Antibody variants against a Mannheimia haemolytica UPF0231 protein

A phenylalanine just past a run of acidic residues marks the site examined here, on the UPF0231 protein in the hemN 3' region of Mannheimia haemolytica. It shares a loop with two other aromatic residues, and neighbouring strands and loops complete the site. The binder is an antibody Fv, with its heavy and light chains each numbered sequentially. All structures and outcomes come from computational prediction, and none has been confirmed by experiment.

Target sequence: MEYQFTHSIHGVVAKCSMDHEAFARWLNAEITENPSQLAPIFAEIEKCRAAFPNHYECVFEGREYSLYFDYDEVMAKANNLDAAFDDEEMEEGFQFYNEESIAFCGLDDFEKFLKAYQHFVQTYH

Starting design: VH: QITLKESGPTLVKPTQTLTLTCTFSGFSLTEGYVLDSWIRQPPGKALEWLASIIHKILKEYNPSLKSRLTVTKDTSKNQVVLTMTNMDPVDTATYYCARRSKDGFEYWGQGTLVTVSS VL: DIQMTQSPSSLSTSVGDRVTITCRASQDIKKYLAWYQQKPGKAPKLLIYDASSLYSGVASRFSGSGSGTDFTFTISSLQPEDVATYFCQQLRTSPPTFGQGTKLEIK

Here is the predicted structure of the unmutated complex.
């Protein structure tokens, strides 16, 4: 997973590589205005790591994007899938997602992403 | 170039739990956008979709069978595992693993016949 | 669940003939329909997707048409190797559901 942080007039903006864009969208939508939410997320990362290879499931529901933890993986998923598709031909139920609506990464890579964000914010606030 | 192969028991007694494994071989660079799936076909009857999994986390089940099904994925072994509880003679079918893309189920295993009888 | 109903259930015709199989969905599935060929003892093979798009490597004598609830699969000139059962499948709404199949034989 590749990522970049920049300052804008609305605060810090994250961008991720094409396959991981949903993580950047989650961070920008759910964390930049409410960074206190990172602490419980780091706590759950440690619980997932300690439980592996056993099943350990956790969900962080956001307004626009949610995080899902299980095993050694993390998934970011858009809450409103219609925003990810440009036409009315898409319906509820079993759907295909694009990189803007869903992304997956390893637990360690996700932790590095979050720590890189914290470092950027602390250095350039 | 992706091939799929089902493995597991061919005979199961009523009430037992069936465990089937699908083993992938070949290269896949688009795992985030494909659904690894289980589909069954009773002799002489229509195909019935059972479950799909994307990575390890995102799981979908046929609502009529949801309480009996569990799908898991072990990426280190390139395996997808289906568990189906409380088997009954009506569950006698050929069980396929398949990979779904936007176009449909493009890749299928050879299938394994599972007979449920006393 | 969306029910998929095929017609006819079986068909016997001659080499070189035009074959037509229909599939009806119980609800509007727009273009999200696939056609499969299945030979005895074998897994299904994808032929047509999005109602009318020919899958890579599939012979041009196979075609599909329709949208909404009514779909047609056609073999323009039947060949001996086309003896099989043919299925439609909807992919618009979970669970994806299959037609009961049409068994195609040569006279």
């Amino acid at each position: 997973m590749e990522y970049q942080f920049t300052h804008s007039i609305h605060g810090v903006v994250a961008k991720c590589s094409m396959d991981h864009e949903a993580f950047a969208r989650w961070l920008n939508a759910e964390i930049t205005e409410n960074p206190s939410q990172l602490a419980p997320i780091f706590a759950e990362i440690e619980k997932c790591r300690a439980a592996f290879p056993n099943h350990y499931e956790c969900v962080f529901e956001g307004r626009e994007y949610s995080l899902y933890f299980d095993y050694d993986e993390v998934m970011a998923k858009a809450n409103n899938l219609d925003a990810a598709f440009d036409d009315e031909e898409m319906e509820e139920g079993f759907q295909f997602y694009n990189e803007e609506s869903i992304a997956f990464c390893g637990l360690d890579d996700f932790e590095k992403f979050l720590k890189a964000y914290q470092h950027f914010v602390q250095t350039y606030h | 170039q992706i091939t799929l192969k089902e493995s597991g028991p061919t005979l199961v007694k009523p009430t037992q739990t069936l465990t089937l494994t699908c083993t992938f071989s070949g290269f896949s660079l688009t795992e985030g956008y494909v659904l690894d799936s289980w589909i069954r076909q009773p002799p002489g009857k229509a195909l019935e979709w059972l479950a799909s999994i994307i990575h390890k986390i995102l799981k979908e089940y046929n609502p009529s069978l949801k309480s009996r099904l569990t799908v898991t994925k072990d990426t280190s072994k390139n395996q997808v595992v289906l568990t189906m509880t409380n088997m009954d003679p009506v569950d006698t079918a050929t069980y396929y693993c398949a990979r779904r893309s936007k176009d449909g189920f493009e890749y299928w295993g050879q299938g394994t016949l599972v007979t449920v009888s006393s | 669940d969306i029910q998929m109903t095929q017609s006819p259930s079986s068909l016997s015709t001659s080499v070189g003939d035009r074959v037509t199989i229909t599939c009806r969905a119980s609800q509007d599935i727009k273009k999200y329909l696939a056609w499969y060929q299945q030979k005895p003892g074998k897994a299904p093979k994808l032929l047509i997707y999005d109602a009318s798009s020919l899958y890579s490597g599939v012979a041009s004598r196979f075609s599909g048409s329709g949208s909404g609830t009514d779909f047609t699969f056609t073999i323009s000139s039947l060949q001996p190797e086309d003896v099989a059962t043919y299925f439609c499948q909807q992919l618009r709404t979970s669970p994806p559901t299959f037609g009961q199949g049409t068994k195609l034989e040569i006279k």

Round 1 makes heavy H55G/K56T in CDR-H2. The starting design, which serves as the first working design, has no reliable pose on the target, so the contacts of heavy His55 and Lys56 are unknown. With these mutations in place, predicted binding is weaker than for the working design. The variant gives up a ring and a positive charge, but it too lacks a dependable pose, and no contact explains the decline.

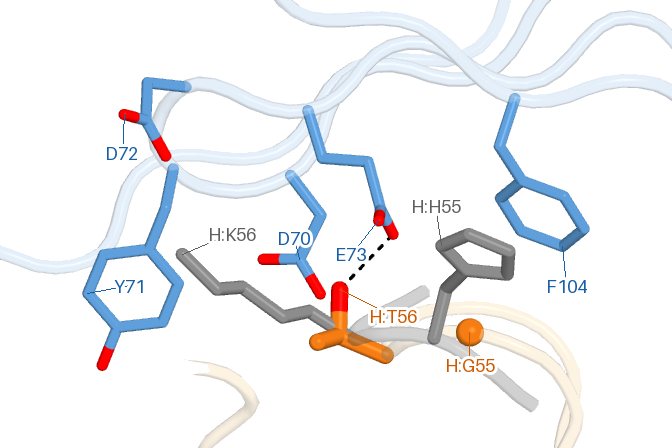
Heavy H55G/K56T near target Asp70, Asp72, Glu73 and Phe104, with old side chains in gray, new ones in orange and target residues in blue. In every panel, a dashed line is a polar contact in that particular model; the text counts only contacts that most of the models share.

Round 2 makes heavy K56T/E60D, replacing the same lysine and shortening an acidic side chain in CDR-H2. Neither original residue has assignable contacts. Should this pair be introduced, recognition of the target is expected to deteriorate. The placement remains uncertain, and the effects of the two mutations cannot be separated.

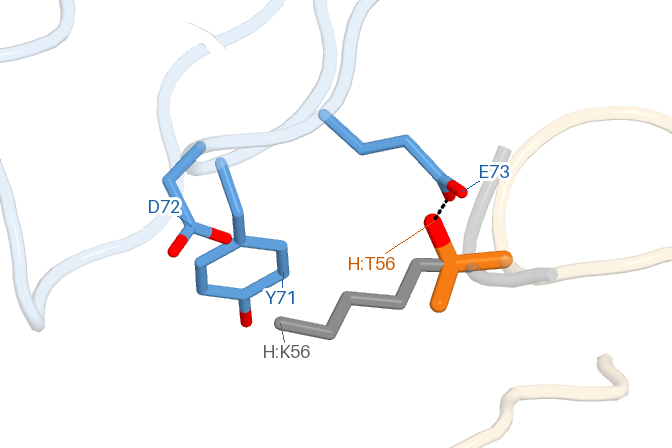
Heavy K56T beside target Tyr71, Asp72 and Glu73.

Round 3 makes heavy H55Y/I57R, putting a larger ring and a positive charge at two CDR-H2 positions whose partners are undefined. Under these mutations, the modelled affinity moves downward. No trustworthy pose emerges to show whether size or charge is responsible.

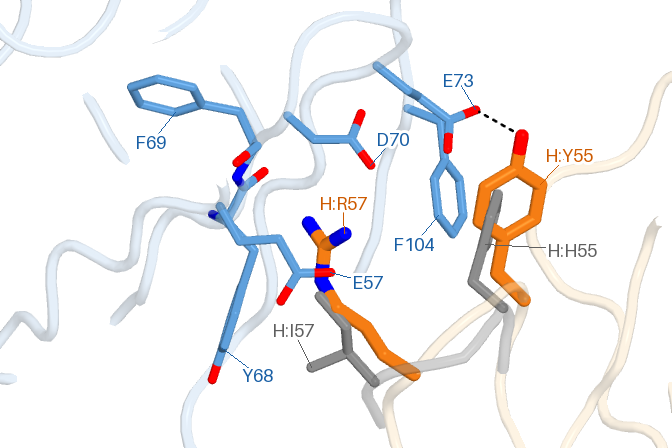
Heavy H55Y/I57R with target Glu57, Tyr68, Phe69, Asp70, Glu73 and Phe104, with the old binder laid onto the new pose.

Round 4 makes heavy H55G/K56S, exchanging the unplaced histidine and lysine for two very small residues. Predicted binding after this change is weaker. Serine thus fares like threonine when paired with heavy Gly55, again without a firm structure to interpret.

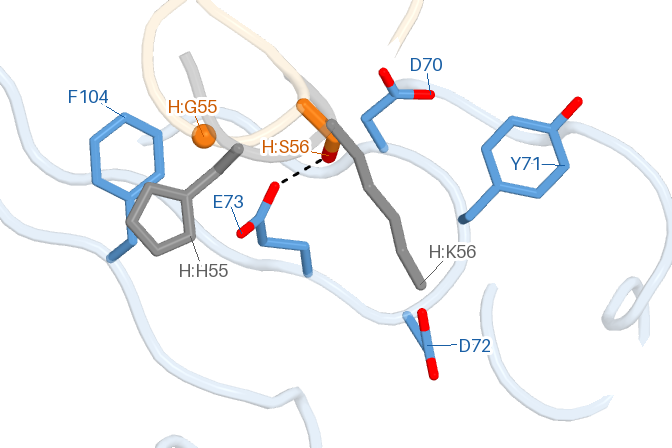
Heavy H55G/K56S near target Asp70, Tyr71, Asp72, Glu73 and Phe104.

Round 5 combines heavy I57N in CDR-H2 with light T93D in CDR-L3. What the isoleucine and threonine touch is unknown. With both mutations in place, computed binding is weaker than for the working design. Losing a hydrophobic side chain or adding a negative charge against an acidic target could each be costly, but the pose is too uncertain to support either explanation.

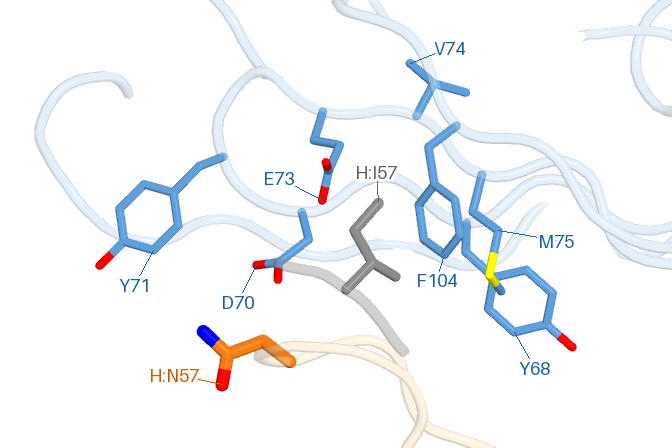
Heavy I57N among target Tyr68, Asp70, Glu73, Val74, Met75 and Phe104.

Round 6 combines heavy E60G with light R92W, replacing charged residues in CDR-H2 and CDR-L3 that have no established partners. Should these mutations be made, recognition is predicted to deteriorate. The added tryptophan brings no settled pose, and the cause of the decline stays open.

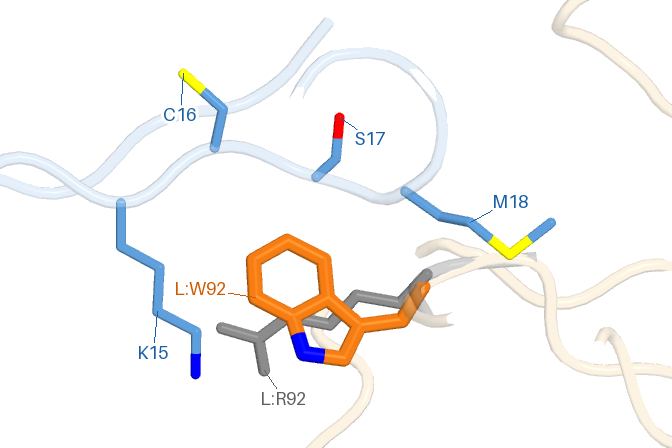
Light R92W near target Lys15, Cys16, Ser17 and Met18, with the old binder laid onto the new pose.

Round 7 makes heavy H55G alone, with the contacts of the histidine still undefined. Under this mutation, the predicted affinity falls. There is no reliable pose, but the single change shows that glycine is unfavorable here by itself, perhaps because it removes packing surface or loosens the loop. The declines in rounds 1 and 4 therefore cannot simply be assigned to heavy position 56.

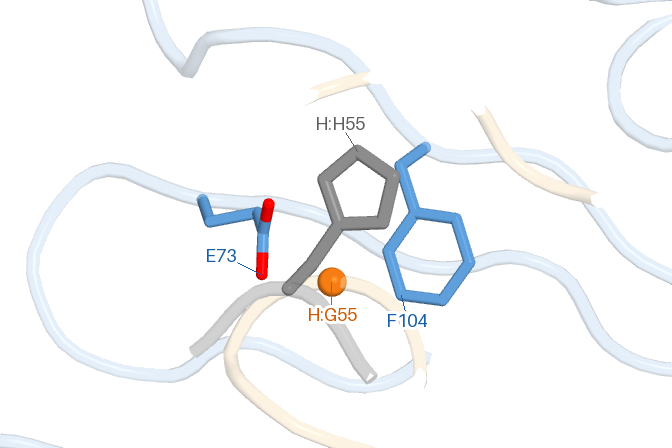
Heavy H55G beside target Glu73 and Phe104.

Round 8 makes heavy L35Y in CDR-H1, still on the starting design, where the leucine has no assignable contacts. Predicted binding after this mutation is stronger, and the variant becomes the working design. The complex now has a defined pose, in which heavy Tyr35 rests against target Phe94, Phe96 and Tyr97 and hydrogen bonds to the backbone of target Gln95. Tyrosine probably suits this loop because it offers both a ring for the aromatic cluster and a hydroxyl for the main chain. Leucine has neither.

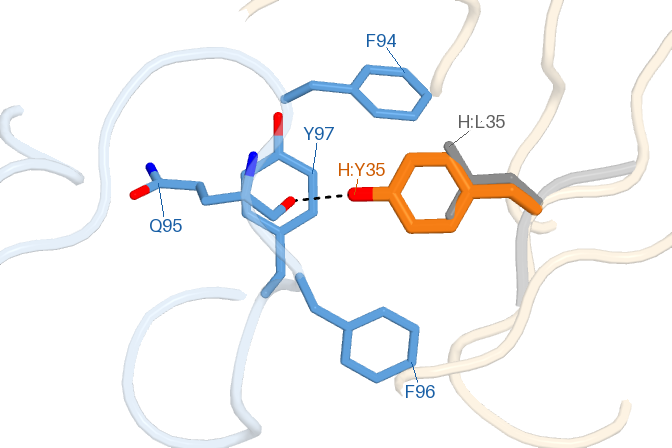
Heavy L35Y with target Phe94, Gln95, Phe96 and Tyr97.

Round 9 makes heavy K56L/S101L. In the working design, heavy Lys56 forms a salt bridge with target Asp72, and it both lies against target Glu73 and makes a backbone hydrogen bond to it. Heavy Ser101, in CDR-H3, only grazes target Phe96. With the two leucines in place, predicted binding is far weaker. The defined pose is lost. Removing a positive charge from an acidic patch is a plausible cause, although added bulk at heavy position 101 may contribute.

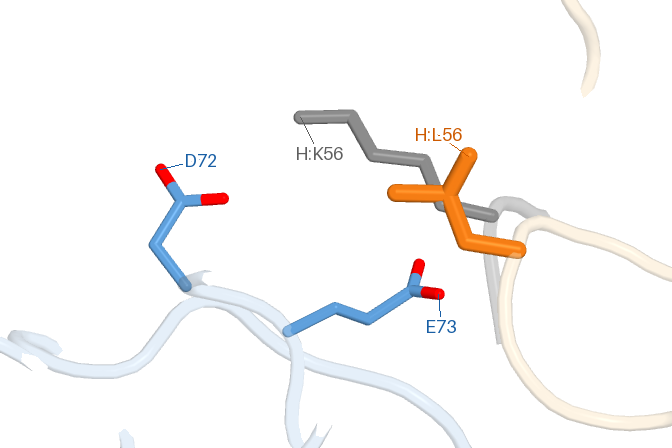
Heavy K56L beside target Asp72 and Glu73.

Round 10 makes heavy S52V/K56N in CDR-H2. Heavy Ser52 has marginal contact with target Phe94, while heavy Lys56 pairs with target Asp72. Should both be replaced, modelled recognition deteriorates sharply. The antibody can no longer be placed reliably. Asparagine is polar but short and neutral, so it cannot keep the salt bridge, and the branched valine may also crowd its surroundings.

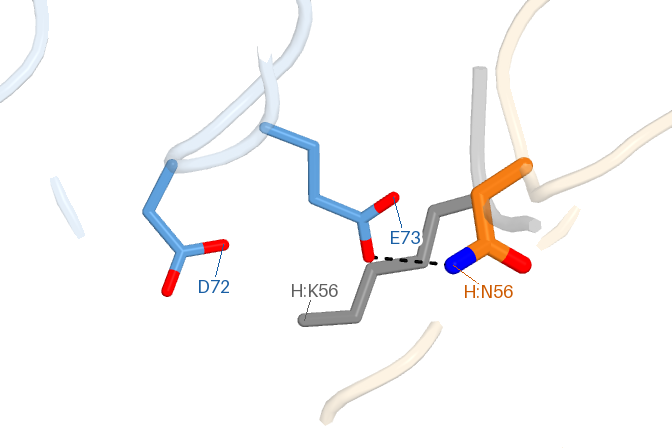
Heavy K56N beside target Asp72 and Glu73.

Round 11 makes heavy G32L/I57L. Heavy Gly32, in CDR-H1, has no persistent target contact, whereas heavy Ile57 lies against target Tyr68, Phe69, Asp70, Met75 and Phe104. Under these mutations, the predicted affinity moves upward, and both are carried forward. Heavy Leu57 keeps target Phe69, Asp70 and Met75 and trades the other two partners for Glu73 and Val74. Heavy Leu32 reaches target Phe104, and heavy Lys56 gains a salt bridge with target Asp70. In exchange, heavy Tyr33 loses target Phe104 and its hydrogen bond to the backbone of target Ile102, and heavy Tyr35 leaves target Tyr97. The heavy loops seem to settle more favorably along the strands, but neither leucine can be credited alone.

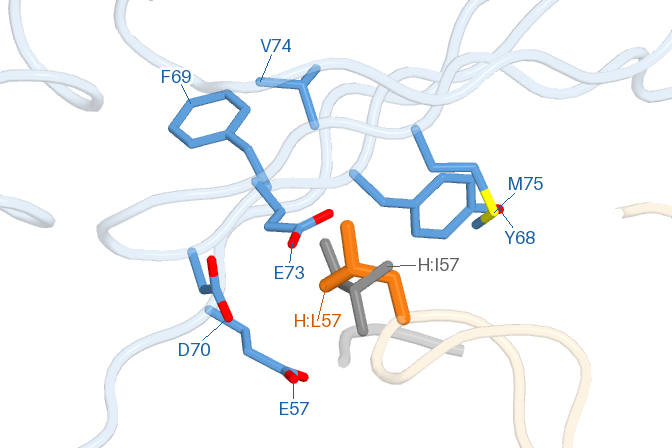
Heavy I57L among target Tyr68, Phe69, Asp70, Glu73, Val74 and Met75.

Round 12 makes light P95E in CDR-L3, where the proline has no lasting contact with the target. Computed binding after this mutation is weaker. The glutamate finds no steady partner either, so direct contacts do not explain the result. Proline may hold the loop in a useful shape, or the acidic target may repel the new charge.

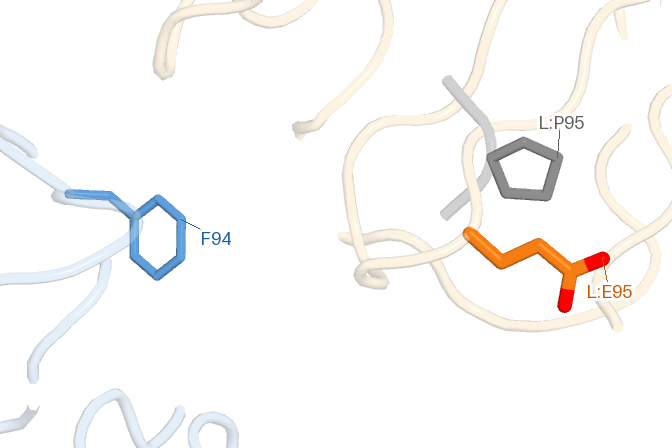
Light P95E shown with target Phe94.

Round 13 makes light S94T in the same loop, where the serine just brushes target Gly93. With threonine in place, predicted binding is about the same as for the working design, which keeps its serine. Light Thr94 has no consistent target contact, while heavy Tyr35 regains target Tyr97. The extra methyl group appears to offer no net benefit.

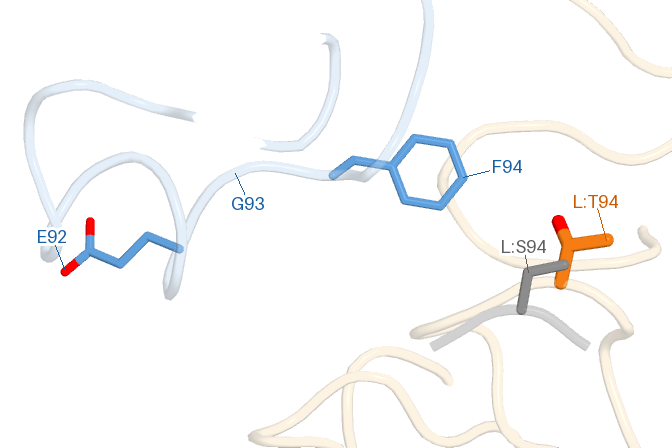
Light S94T near target Glu92, Gly93 and Phe94.

Round 14 makes heavy K56N/S101R. Heavy Lys56 now bridges to target Asp70 and Asp72 and lies against Glu73, and heavy Ser101 skims target Phe96. Should this pair be introduced, recognition is expected to deteriorate greatly. No dependable pose remains, even though the net charge is unchanged. This suggests that the location of the positive charge matters, although the arginine may be disruptive in its own right.

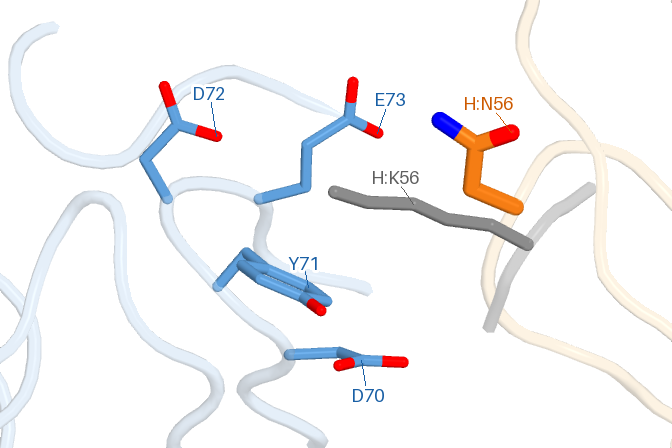
Heavy K56N near target Asp70, Tyr71, Asp72 and Glu73.

Round 15 combines heavy R100M in CDR-H3 with light S94K. Heavy Arg100 rests on target Phe94 and Phe96, and light Ser94 has only slight contact with target Gly93. Under these mutations, the predicted affinity rises sharply, and both enter the working design. Heavy Met100 keeps the same phenylalanine partners. Light Lys94 lies along target Gly93 and Phe94 and forms a hydrogen bond between its backbone and that of target Glu92, while light Leu91 also comes against Phe94. Methionine probably suits the aromatic surface because it brings no charge to bury. The lysine may benefit from the acidic surroundings, though it shows no salt bridge. The share of each mutation is unresolved.

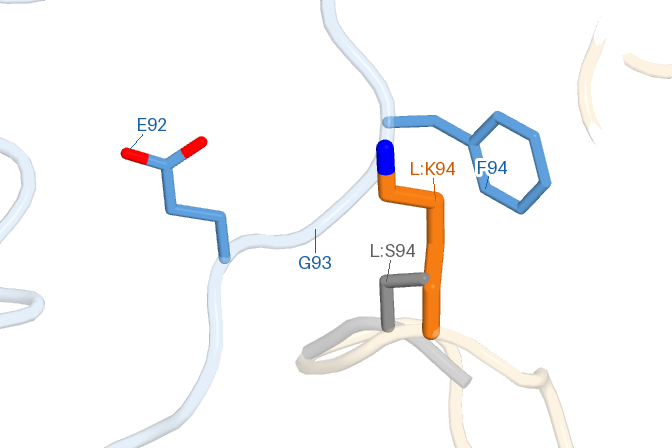
Light S94K with target Glu92, Gly93 and Phe94.

Round 16 makes heavy K56R, at the lysine that pairs with target Asp70 and Asp72 and contacts Glu73. Predicted binding after this mutation is about the same, and the lysine stays. Heavy Arg56 retains target Asp70 and Glu73 but drops the bridge to Asp72, and heavy Tyr35 loses its packing against target Gln95. A long, positive side chain seems to matter more here than the exact set of salt bridges.

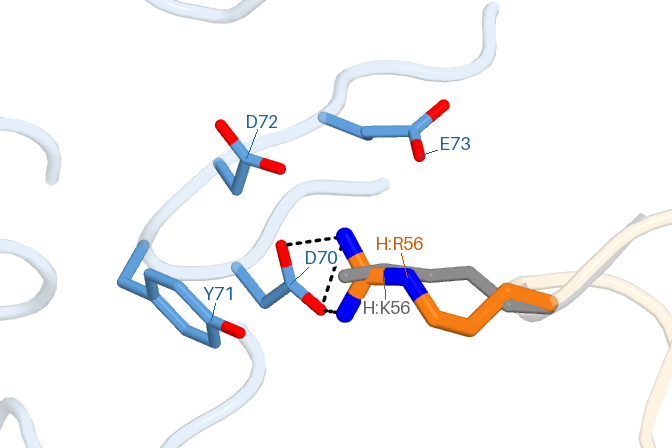
Heavy K56R near target Asp70, Tyr71, Asp72 and Glu73.

The best design overall carries heavy G32L/L35Y/I57L/R100M and light S94K. Its interface is modelled with confidence, and its predicted binding is far stronger than that of the starting design.

Final design: VH: QITLKESGPTLVKPTQTLTLTCTFSGFSLTELYVYDSWIRQPPGKALEWLASIIHKLLKEYNPSLKSRLTVTKDTSKNQVVLTMTNMDPVDTATYYCARMSKDGFEYWGQGTLVTVSS VL: DIQMTQSPSSLSTSVGDRVTITCRASQDIKKYLAWYQQKPGKAPKLLIYDASSLYSGVASRFSGSGSGTDFTFTISSLQPEDVATYFCQQLRTKPPTFGQGTKLEIK

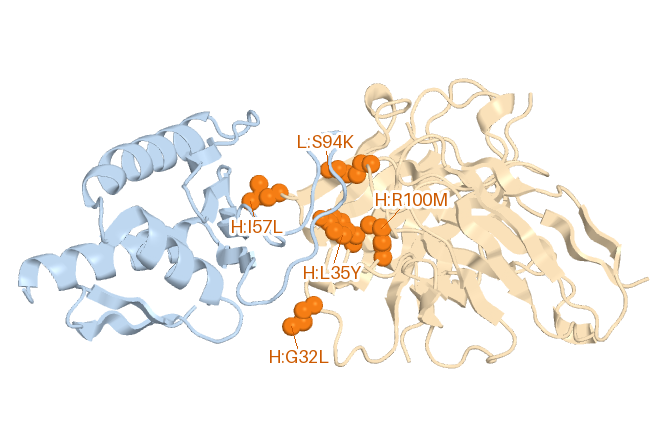
The whole final complex, with the target in pale blue, the binder in pale orange and the side chains that differ from the start as orange spheres.

The predictions favor a binder that surrounds the target's aromatic loop with aromatic and nonpolar surface while hydrogen bonding to its backbone. Tyrosine at heavy position 35 does both, and it is the only gain traced to a single mutation. Heavy Met100 and light Lys94 are favored as a pair. These residues enclose target Phe94 together with heavy Trp49 and Glu60 and light Leu91 and Pro96, while heavy Tyr33 covers target Tyr97 through Glu99 and Ile102.

Along the strands, the predictions favor hydrophobic packing from heavy Ile54, Leu57 and Leu58, with Leu57 supported only in combination with heavy Leu32. They also favor keeping heavy His55 against target Glu73 and Phe104, and placing lysine or arginine at heavy position 56 beside target Asp70 and Asp72. Glycine at heavy position 55 and glutamate in place of light Pro95 are each disfavored. A neutral residue at heavy position 56 is also best avoided, since every such variant is predicted to bind more weakly, although each carries a second mutation.